The target is a DUF2240 family protein from Candidatus Bathyarchaeota archaeon.

Target sequence, possibly one domain of the protein: MTDISKFNDKELAFLRIICSSEHKHISQDVVREKLVEAEIIDPDEFKDLKKGLLYSGVIGIVYGNITLEKEEISDLLTI

Starting nanobody, numbered sequentially along the chain: QVQLQESGGGLVQPGGSLRLSCAASGTTFIPILMGWYRQAPGKERELVASIFLGGTTKYAESVEGRFTISRDNVKNTLYLQMNSLKPEDTAMYYCRDGLFGSWGQGTQVTVSS

The predicted pose of the binder on its target:
């Protein structure tokens, strides 16, 4: 069972942005911009952050857009 | 739409203390990053302190060592403990969700001799 404690704060912020998007589907550039604008990451950190979430199977990429591959993540981020 | 209600401001003498509170409502998502901002008359809003869900904090250099940010995730409440207050801390103080926040009404802090 997926547990919120498996994710660090940067990963949680990344996932929160995706979960807020229409159909859980959002441009990579938009996610990067939001994280940088909120000062959560430097721009050069995005690649490794994305790669970690890709390798764990939590997100996917379809035509340059990030998708949420584990729907239960949305429930974990809900109060 | 997230609704934020700041409270705890007031008039205090230099060297005094205040504790600000911020209650968040109207959202179904856990706030990942929360922050306190302030705006003095004639100045731009500035970040005072921020805190992640995991507990990592950041402080403006001007308040470090004097202010402490904290959060109660059960009550969905954000706090700012302000010690050793100075006249330059006089401002309207706002809490905000760092990712998706809007600005509330704020709570006035006035530090005067």
């Amino acid at each position: 069972m997926t547990d919120i404690s498996k994710f660090n704060d940067k990963e949680l912020a990344f996932l929160r942005i995706i979960c807020s998007s229409e159909h859980k589907h959002i441009s990579q550039d938009v996610v990067r911009e939001k994280l940088v604008e909120a000062e959560i990451i430097d721009p050069d950190e995005f690649k490794d952050l994305k790669k970690g979430l890709l390798y764990s199977g939590v997100i996917g990429i379809v035509y340059g857009n990030i998708t949420l591959e584990k729907e239960e993540i949305s429930d974990l981020l809900t109060i | 739409q997230v609704q934020l209600q700041e409270s705890g401001g007031g008039l205090v003498q230099p060297g005094g203390s205040l504790r600000l509170s911020c209650a968040a409502s109207g959202t179904t998502f856990i706030p990942i990053l929360m922050g306190w901002y302030r705006q003095a008359p004639g100045k731009e809003r500035e970040l005072v302190a921020s805190i992640f869900l995991g507990g990592t904090t950041k402080y403006a250099e001007s308040v470090e060592g004097r202010f402490t940010i904290s959060r109660d995730n059960v009550k969905n409440t954000l706090y700012l403990q302000m010690n050793s207050l100075k006249p330059e801390d006089t401002a309207m103080y706002y809490c905000r969700d760092g990712l998706f926040g809007s600005w509330g009404q704020g709570t006035q802090v006035t530090v005067s001799s």

Every structure and binding effect described here is computed, not measured.

## Round 1: G54Y

G54Y, in the nanobody's CDR2, is inferior to the starting design by the score. Gly54 makes a backbone hydrogen bond to the target's Asp9. Tyrosine gives that up, instead bonding to the backbone of target Ile4 and Ser5 and resting against Leu12. Gains elsewhere, including a salt bridge from binder Asp97 to target Arg16, do not compensate. The lost Asp9 bond may matter more, and the starting design remains the current lead.

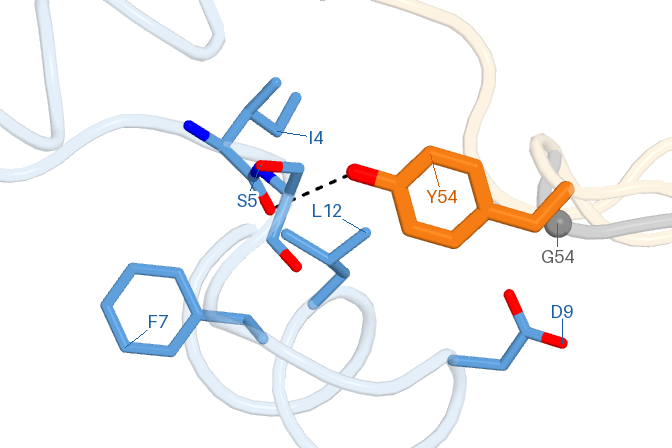
G54Y near target Ile4, Ser5, Asp9 and Leu12, with the old side chain in gray, the new one in orange and target residues in blue. These views use one predicted model apiece and draw its polar contacts as dashes; the discussion ignores those that don't recur across predictions.

## Round 2: F29S

In CDR1, F29S is predicted to be tolerated, with little change either way. Phe29 lies against the target's Arg16, Cys19 and Leu77, whereas the small serine keeps only Arg16. Two new contacts may offset the loss: the backbone of binder Ile30 bonds to target Arg16, and binder Leu53 meets target Ile4. With no clear gain, Phe29 stays.

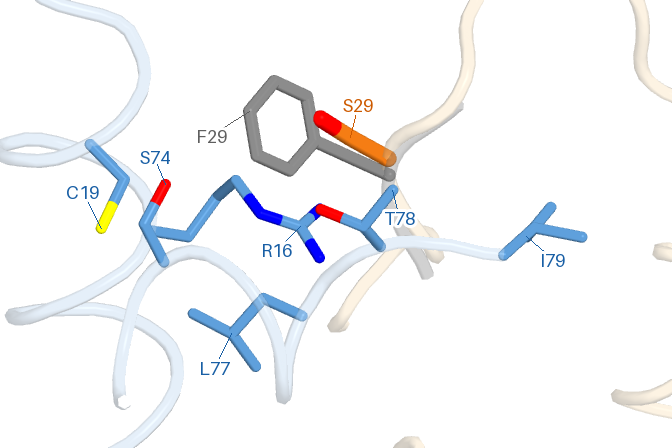
F29S beside target Arg16, Cys19 and Leu77.

## Round 3: L53N

The CDR2 substitution L53N is predicted to be damaging. Leu53 only grazes the target's Ile4, Asp9 and Leu12, and asparagine makes no lasting contact at all. Even a light hydrophobic touch may be useful here, although new contacts elsewhere, such as binder Phe100 with target Lys34, make the cause uncertain. Leucine is kept.

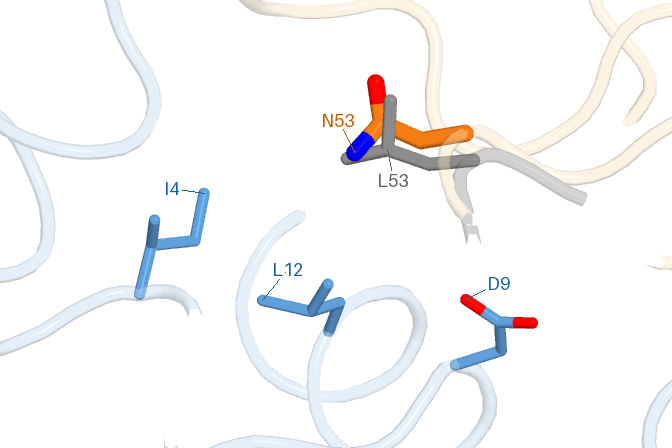
L53N with target Ile4, Asp9 and Leu12.

## Round 4: I32W

I32W, in CDR1, is far inferior by the score. Ile32 nestles against the target's Leu12, Ala13 and the side chain of Arg16, a helical surface that offers hydrocarbon to pack on. With tryptophan, the complex cannot be modelled reliably, so there are no new contacts to read. The double ring is plausibly too large for the space, and the substitution is dropped.

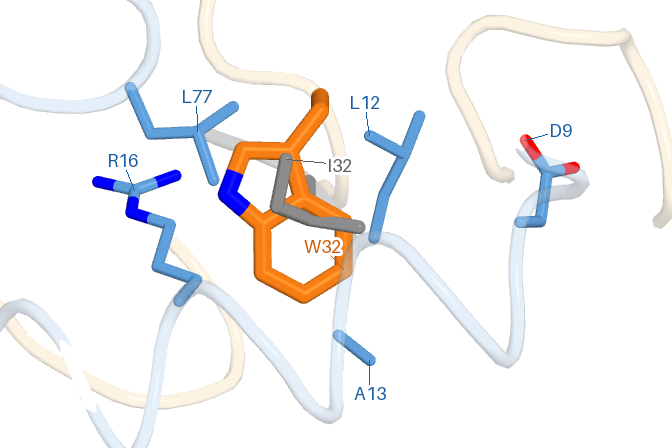
I32W near target Leu12, Ala13 and Arg16.

## Round 5: I32Y

At the same position, I32Y is predicted to be severely damaging. Isoleucine's fit against target Leu12, Ala13 and Arg16 again gives way to an uncertain binding geometry. Tyrosine is smaller than tryptophan, but its long, rigid ring may still be hard to accommodate against the helix. The current lead is unchanged.

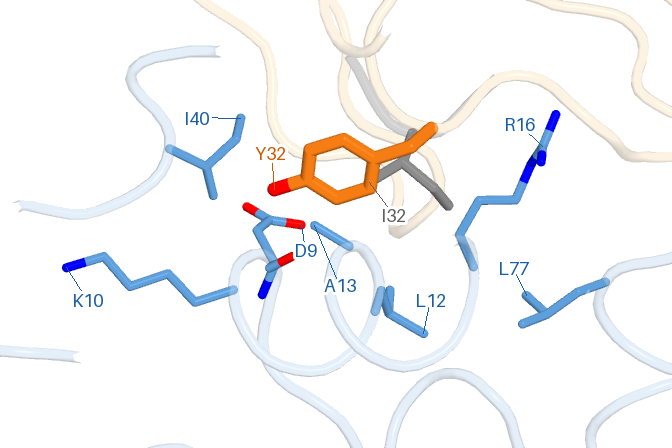
I32Y among target residues including Leu12, Ala13, Arg16 and Ile40.

## Round 6: F52Q

With F52Q in CDR2, the design is far inferior by the score. Phe52 spans the target's Asp9 and Ile40, while the glutamine variant yields no trustworthy arrangement of the two proteins. A likely reason is that a polar amide is a poor substitute for a hydrophobic surface next to Ile40. Phenylalanine stays in the current lead.

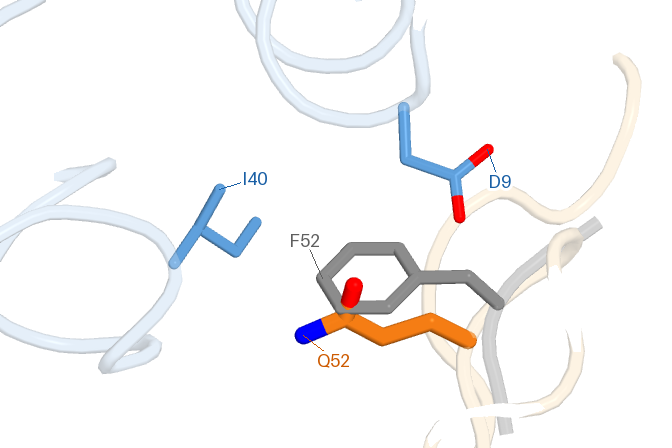
F52Q with target Asp9 and Ile40.

## Round 7: I32E

The prediction for I32E is heavy damage. Glutamate might look like a partner for the target's Arg16, but the model finds no dependable docking to replace isoleucine's contacts with Leu12, Ala13 and Arg16. Burying a charge against the first two would mean stripping away its water, a cost that may outweigh any attraction to the arginine. Ile32 is retained.

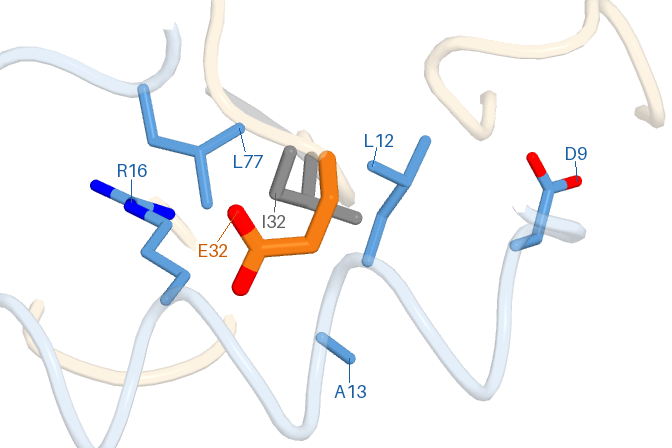
I32E next to target Leu12, Ala13 and Arg16.

## Round 8: I32P

I32P is inferior by the score, though less drastically than the earlier substitutions here. Proline touches the same target residues as isoleucine, Leu12, Ala13 and Arg16, and binder Leu53 gains contact with target Ile4 and Leu12. The contacts alone do not explain the decline. Proline may fill the site less well or constrain CDR1 awkwardly, and it is set aside.

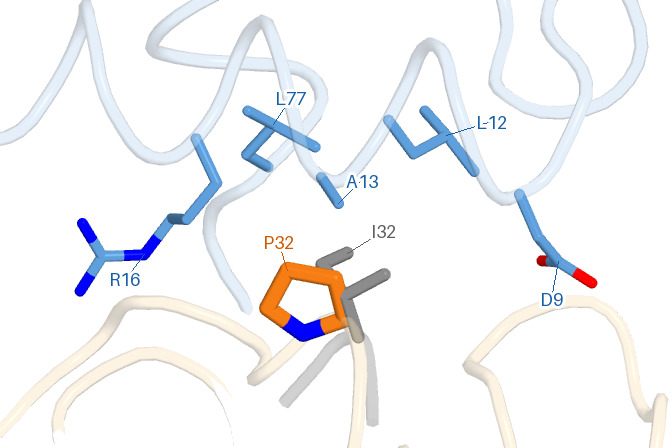
I32P against target Leu12, Ala13 and Arg16.

## Round 9: F29R

Back at position 29, F29R is predicted to be damaging. Arginine leaves phenylalanine's target partners Arg16 and Cys19, bonds to the backbone of Asp75 and Leu76, and lies along Leu76, Leu77 and Ile79.

Meanwhile, the backbone-to-backbone hydrogen bonds from binder Thr28 to target Ile79 and from binder Ile30 to target Leu77 disappear, as does Ile30's packing on Leu77. Disturbing this pairing with the target's C-terminal end probably costs more than arginine adds. The current lead keeps Phe29.

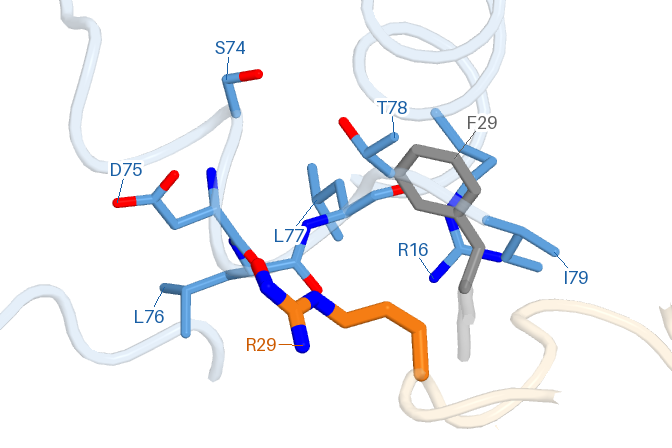
F29R with target Arg16, Asp75, Leu76, Leu77 and Ile79.

## Round 10: G55P

G55P leaves the design about level by the score. Neither glycine nor proline at this CDR2 position holds a contact with the target, and the only loss is between binder Phe100 and target Ser20. The loop seems to accept a stiffer residue without benefiting, so the substitution is not carried forward.

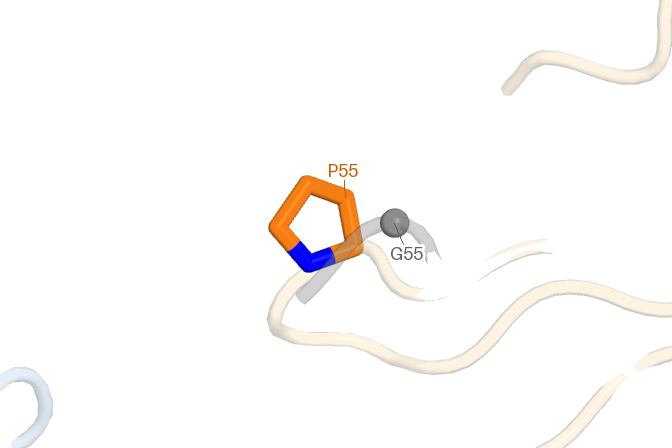
G55P, with no target residue close enough to be drawn.

## Round 11: G54L

In CDR2, G54L is predicted to be advantageous. Leucine preserves glycine's backbone hydrogen bond to the target's Asp9 and adds side-chain packing against Asn8, Asp9 and Leu12. Tyrosine also reached Leu12 but sacrificed that bond, which suggests that the benefit comes from covering this surface while keeping the backbone anchored. The G54L design becomes the current lead.

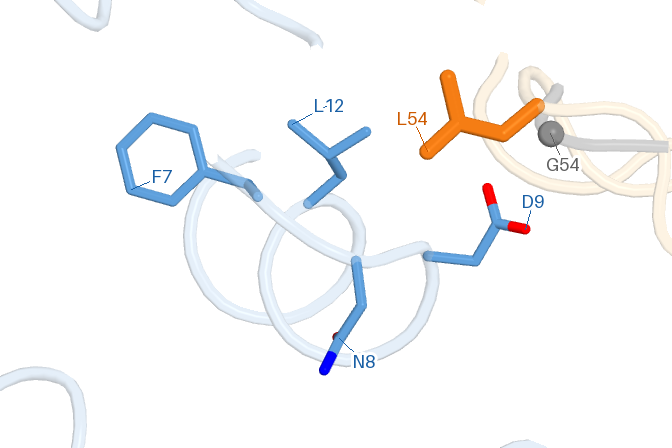
G54L beside target Phe7, Asn8, Asp9 and Leu12.

## Round 12: I32Q

Added to the current lead, I32Q is inferior by the score. Glutamine keeps isoleucine's contacts with target Leu12, Ala13 and Arg16, and the salt bridge from binder Asp97 to target Arg16 appears again. Touching the same residues is apparently not enough, perhaps because the amide sits on a largely nonpolar patch. Ile32 stays, and the substitutions here together suggest that both its shape and its hydrophobicity count.

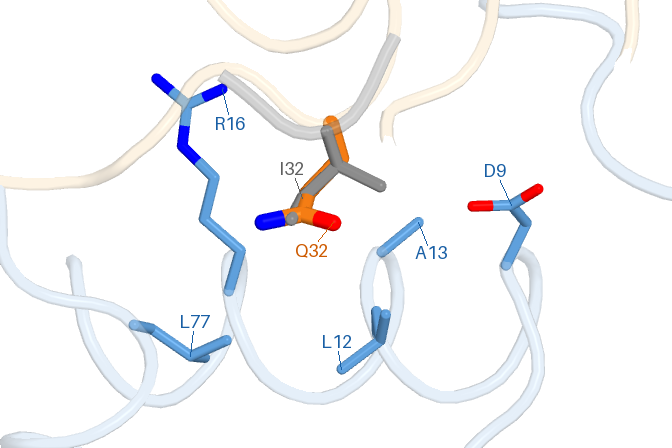
I32Q near target Leu12, Ala13 and Arg16.

## Round 13: F52L

F52L is predicted to be tolerated, scoring about the same as the current lead. Like phenylalanine, leucine contacts the target's Asp9 and Ile40, so an aromatic ring seems unnecessary. The backbones of binder Leu53 and Thr56 gain hydrogen bonds to target Asp9, but binder Leu99 in CDR3 loses touch with target Ala13. These changes may cancel out, and the substitution is not adopted.

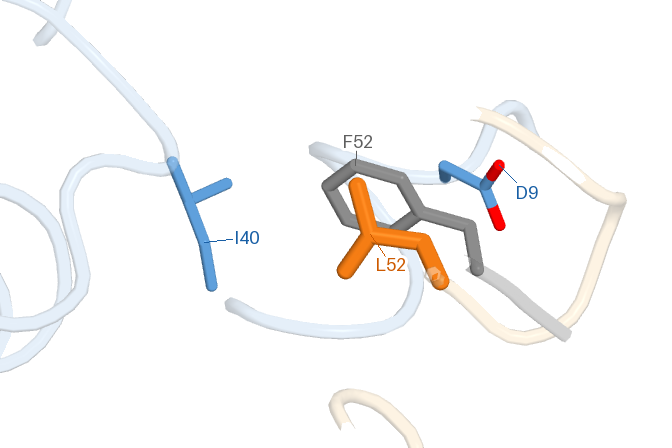
F52L alongside target Asp9 and Ile40.

## Round 14: F52M

With F52M, the design is superior by the score. Methionine maintains phenylalanine's packing on target Asp9 and Ile40, and the backbones of binder Leu53 and Thr56 again bond to Asp9. This time binder Leu99 keeps its contact with target Ala13. A flexible, unbranched hydrophobic chain may let CDR2 close around the aspartate without disturbing CDR3. The current lead now carries both G54L and F52M.

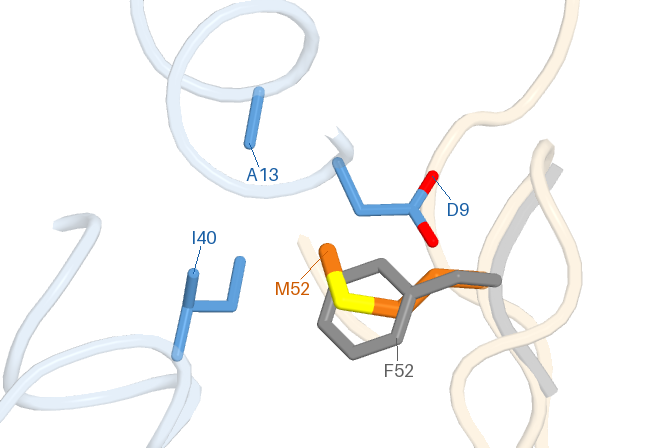
F52M with target Asp9, Ala13 and Ile40.

## Round 15: L33Q

The CDR1 substitution L33Q is predicted to be damaging. Leu33 rests on the target's Ile40, and glutamine keeps that contact while adding a hydrogen bond to the backbone of target Ala38. Binder Phe29 and Ile30 also gain contacts. However, binder Thr56 loses its hydrogen bonds to target Asp9, and binder Leu53 parts from target Ile4. A looser CDR2 may outweigh the gains, and Leu33 is kept.

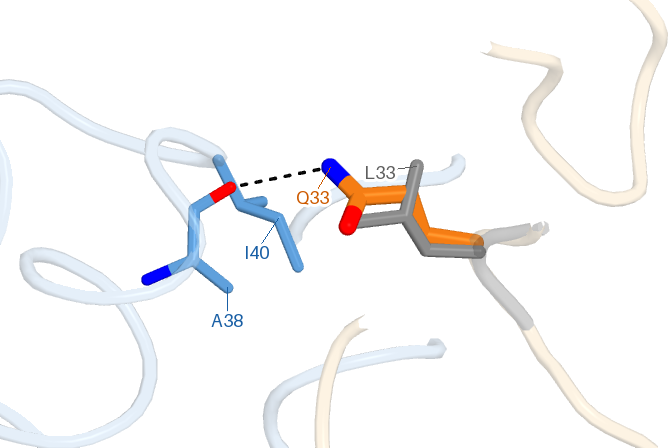
L33Q beside target Ala38 and Ile40.

## Round 16: F29M

F29M proves inferior by the score. Methionine touches the same target residues as phenylalanine, Arg16, Cys19 and Leu77, and the backbone of binder Ile30 gains a bond to Arg16. These contacts do not account for the result. Nor is a simple need for an aromatic ring convincing, since serine was tolerated here. The current lead stands.

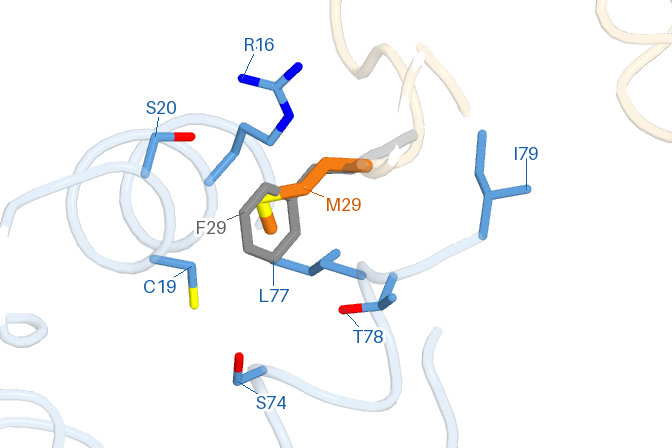
F29M with target Arg16, Cys19, Ser20 and Leu77.

## Round 17: L54N

In CDR2, L54N is predicted to be strongly damaging. Asparagine keeps the backbone bond and packing with the target's Asp9 but gives up leucine's contacts with Asn8 and Leu12. Binder Thr56 also loses its bonds to Asp9, and binder Leu53 leaves target Ile4. The return of the salt bridge between binder Asp97 and target Arg16 does not rescue the design. Leucine's hydrophobic packing probably helps seat the whole loop, and it is retained.

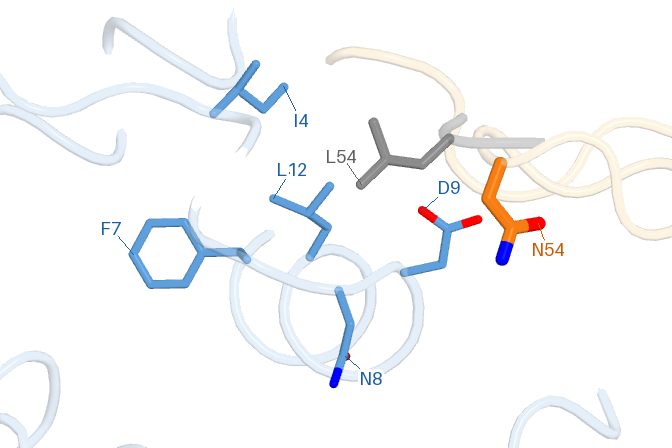
L54N near target Ile4, Asn8, Asp9 and Leu12.

## The final design and the target's preferences

The best design overall carries F52M and G54L. It is far superior to the start by the score, and its interface is predicted with confidence.

Final sequence: QVQLQESGGGLVQPGGSLRLSCAASGTTFIPILMGWYRQAPGKERELVASIMLLGTTKYAESVEGRFTISRDNVKNTLYLQMNSLKPEDTAMYYCRDGLFGSWGQGTQVTVSS

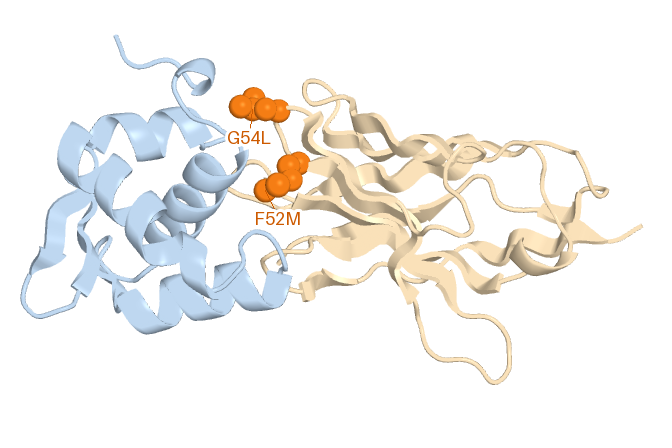
The whole final complex, with the target in pale blue, the binder in pale orange and the side chains that differ from the start as orange spheres.

The predictions favor a CDR2 that surrounds the target's Asp9 with hydrogen bonds, made by the backbones of binder Leu53, Leu54 and Thr56 and by the Thr56 side chain. Medium-sized hydrophobic side chains suit the surface around it. Met52 reaches target Ile40, Leu53 meets Ile4, and Leu54 covers Asn8 and Leu12. Polar amides at these three binder positions are all predicted to be damaging, as is tyrosine at 54.

In CDR1, the predictions favor isoleucine at 32, against target Leu12, Ala13 and Arg16, over large aromatics, proline, glutamine or glutamate. They also favor leucine over glutamine at 33, on target Ile40. The backbone pairing of binder Thr28 and Ile30 with target Ile79 and Leu77 looks worth preserving. Position 29 accepts phenylalanine or serine, while arginine and methionine fare worse.

Binder Leu99 packs against target Ala13, Ile17 and Ile40, binder Phe100 against target Arg16 and Ser20, and binder Lys58 bonds to the backbone of target Glu39, although no substitution tests these positions. Extra polar contacts are not enough in themselves, since the salt bridge from binder Asp97 to target Arg16 is gained only in inferior designs. The predictions instead favor well-fitted hydrophobic packing that leaves the backbone hydrogen bonds intact.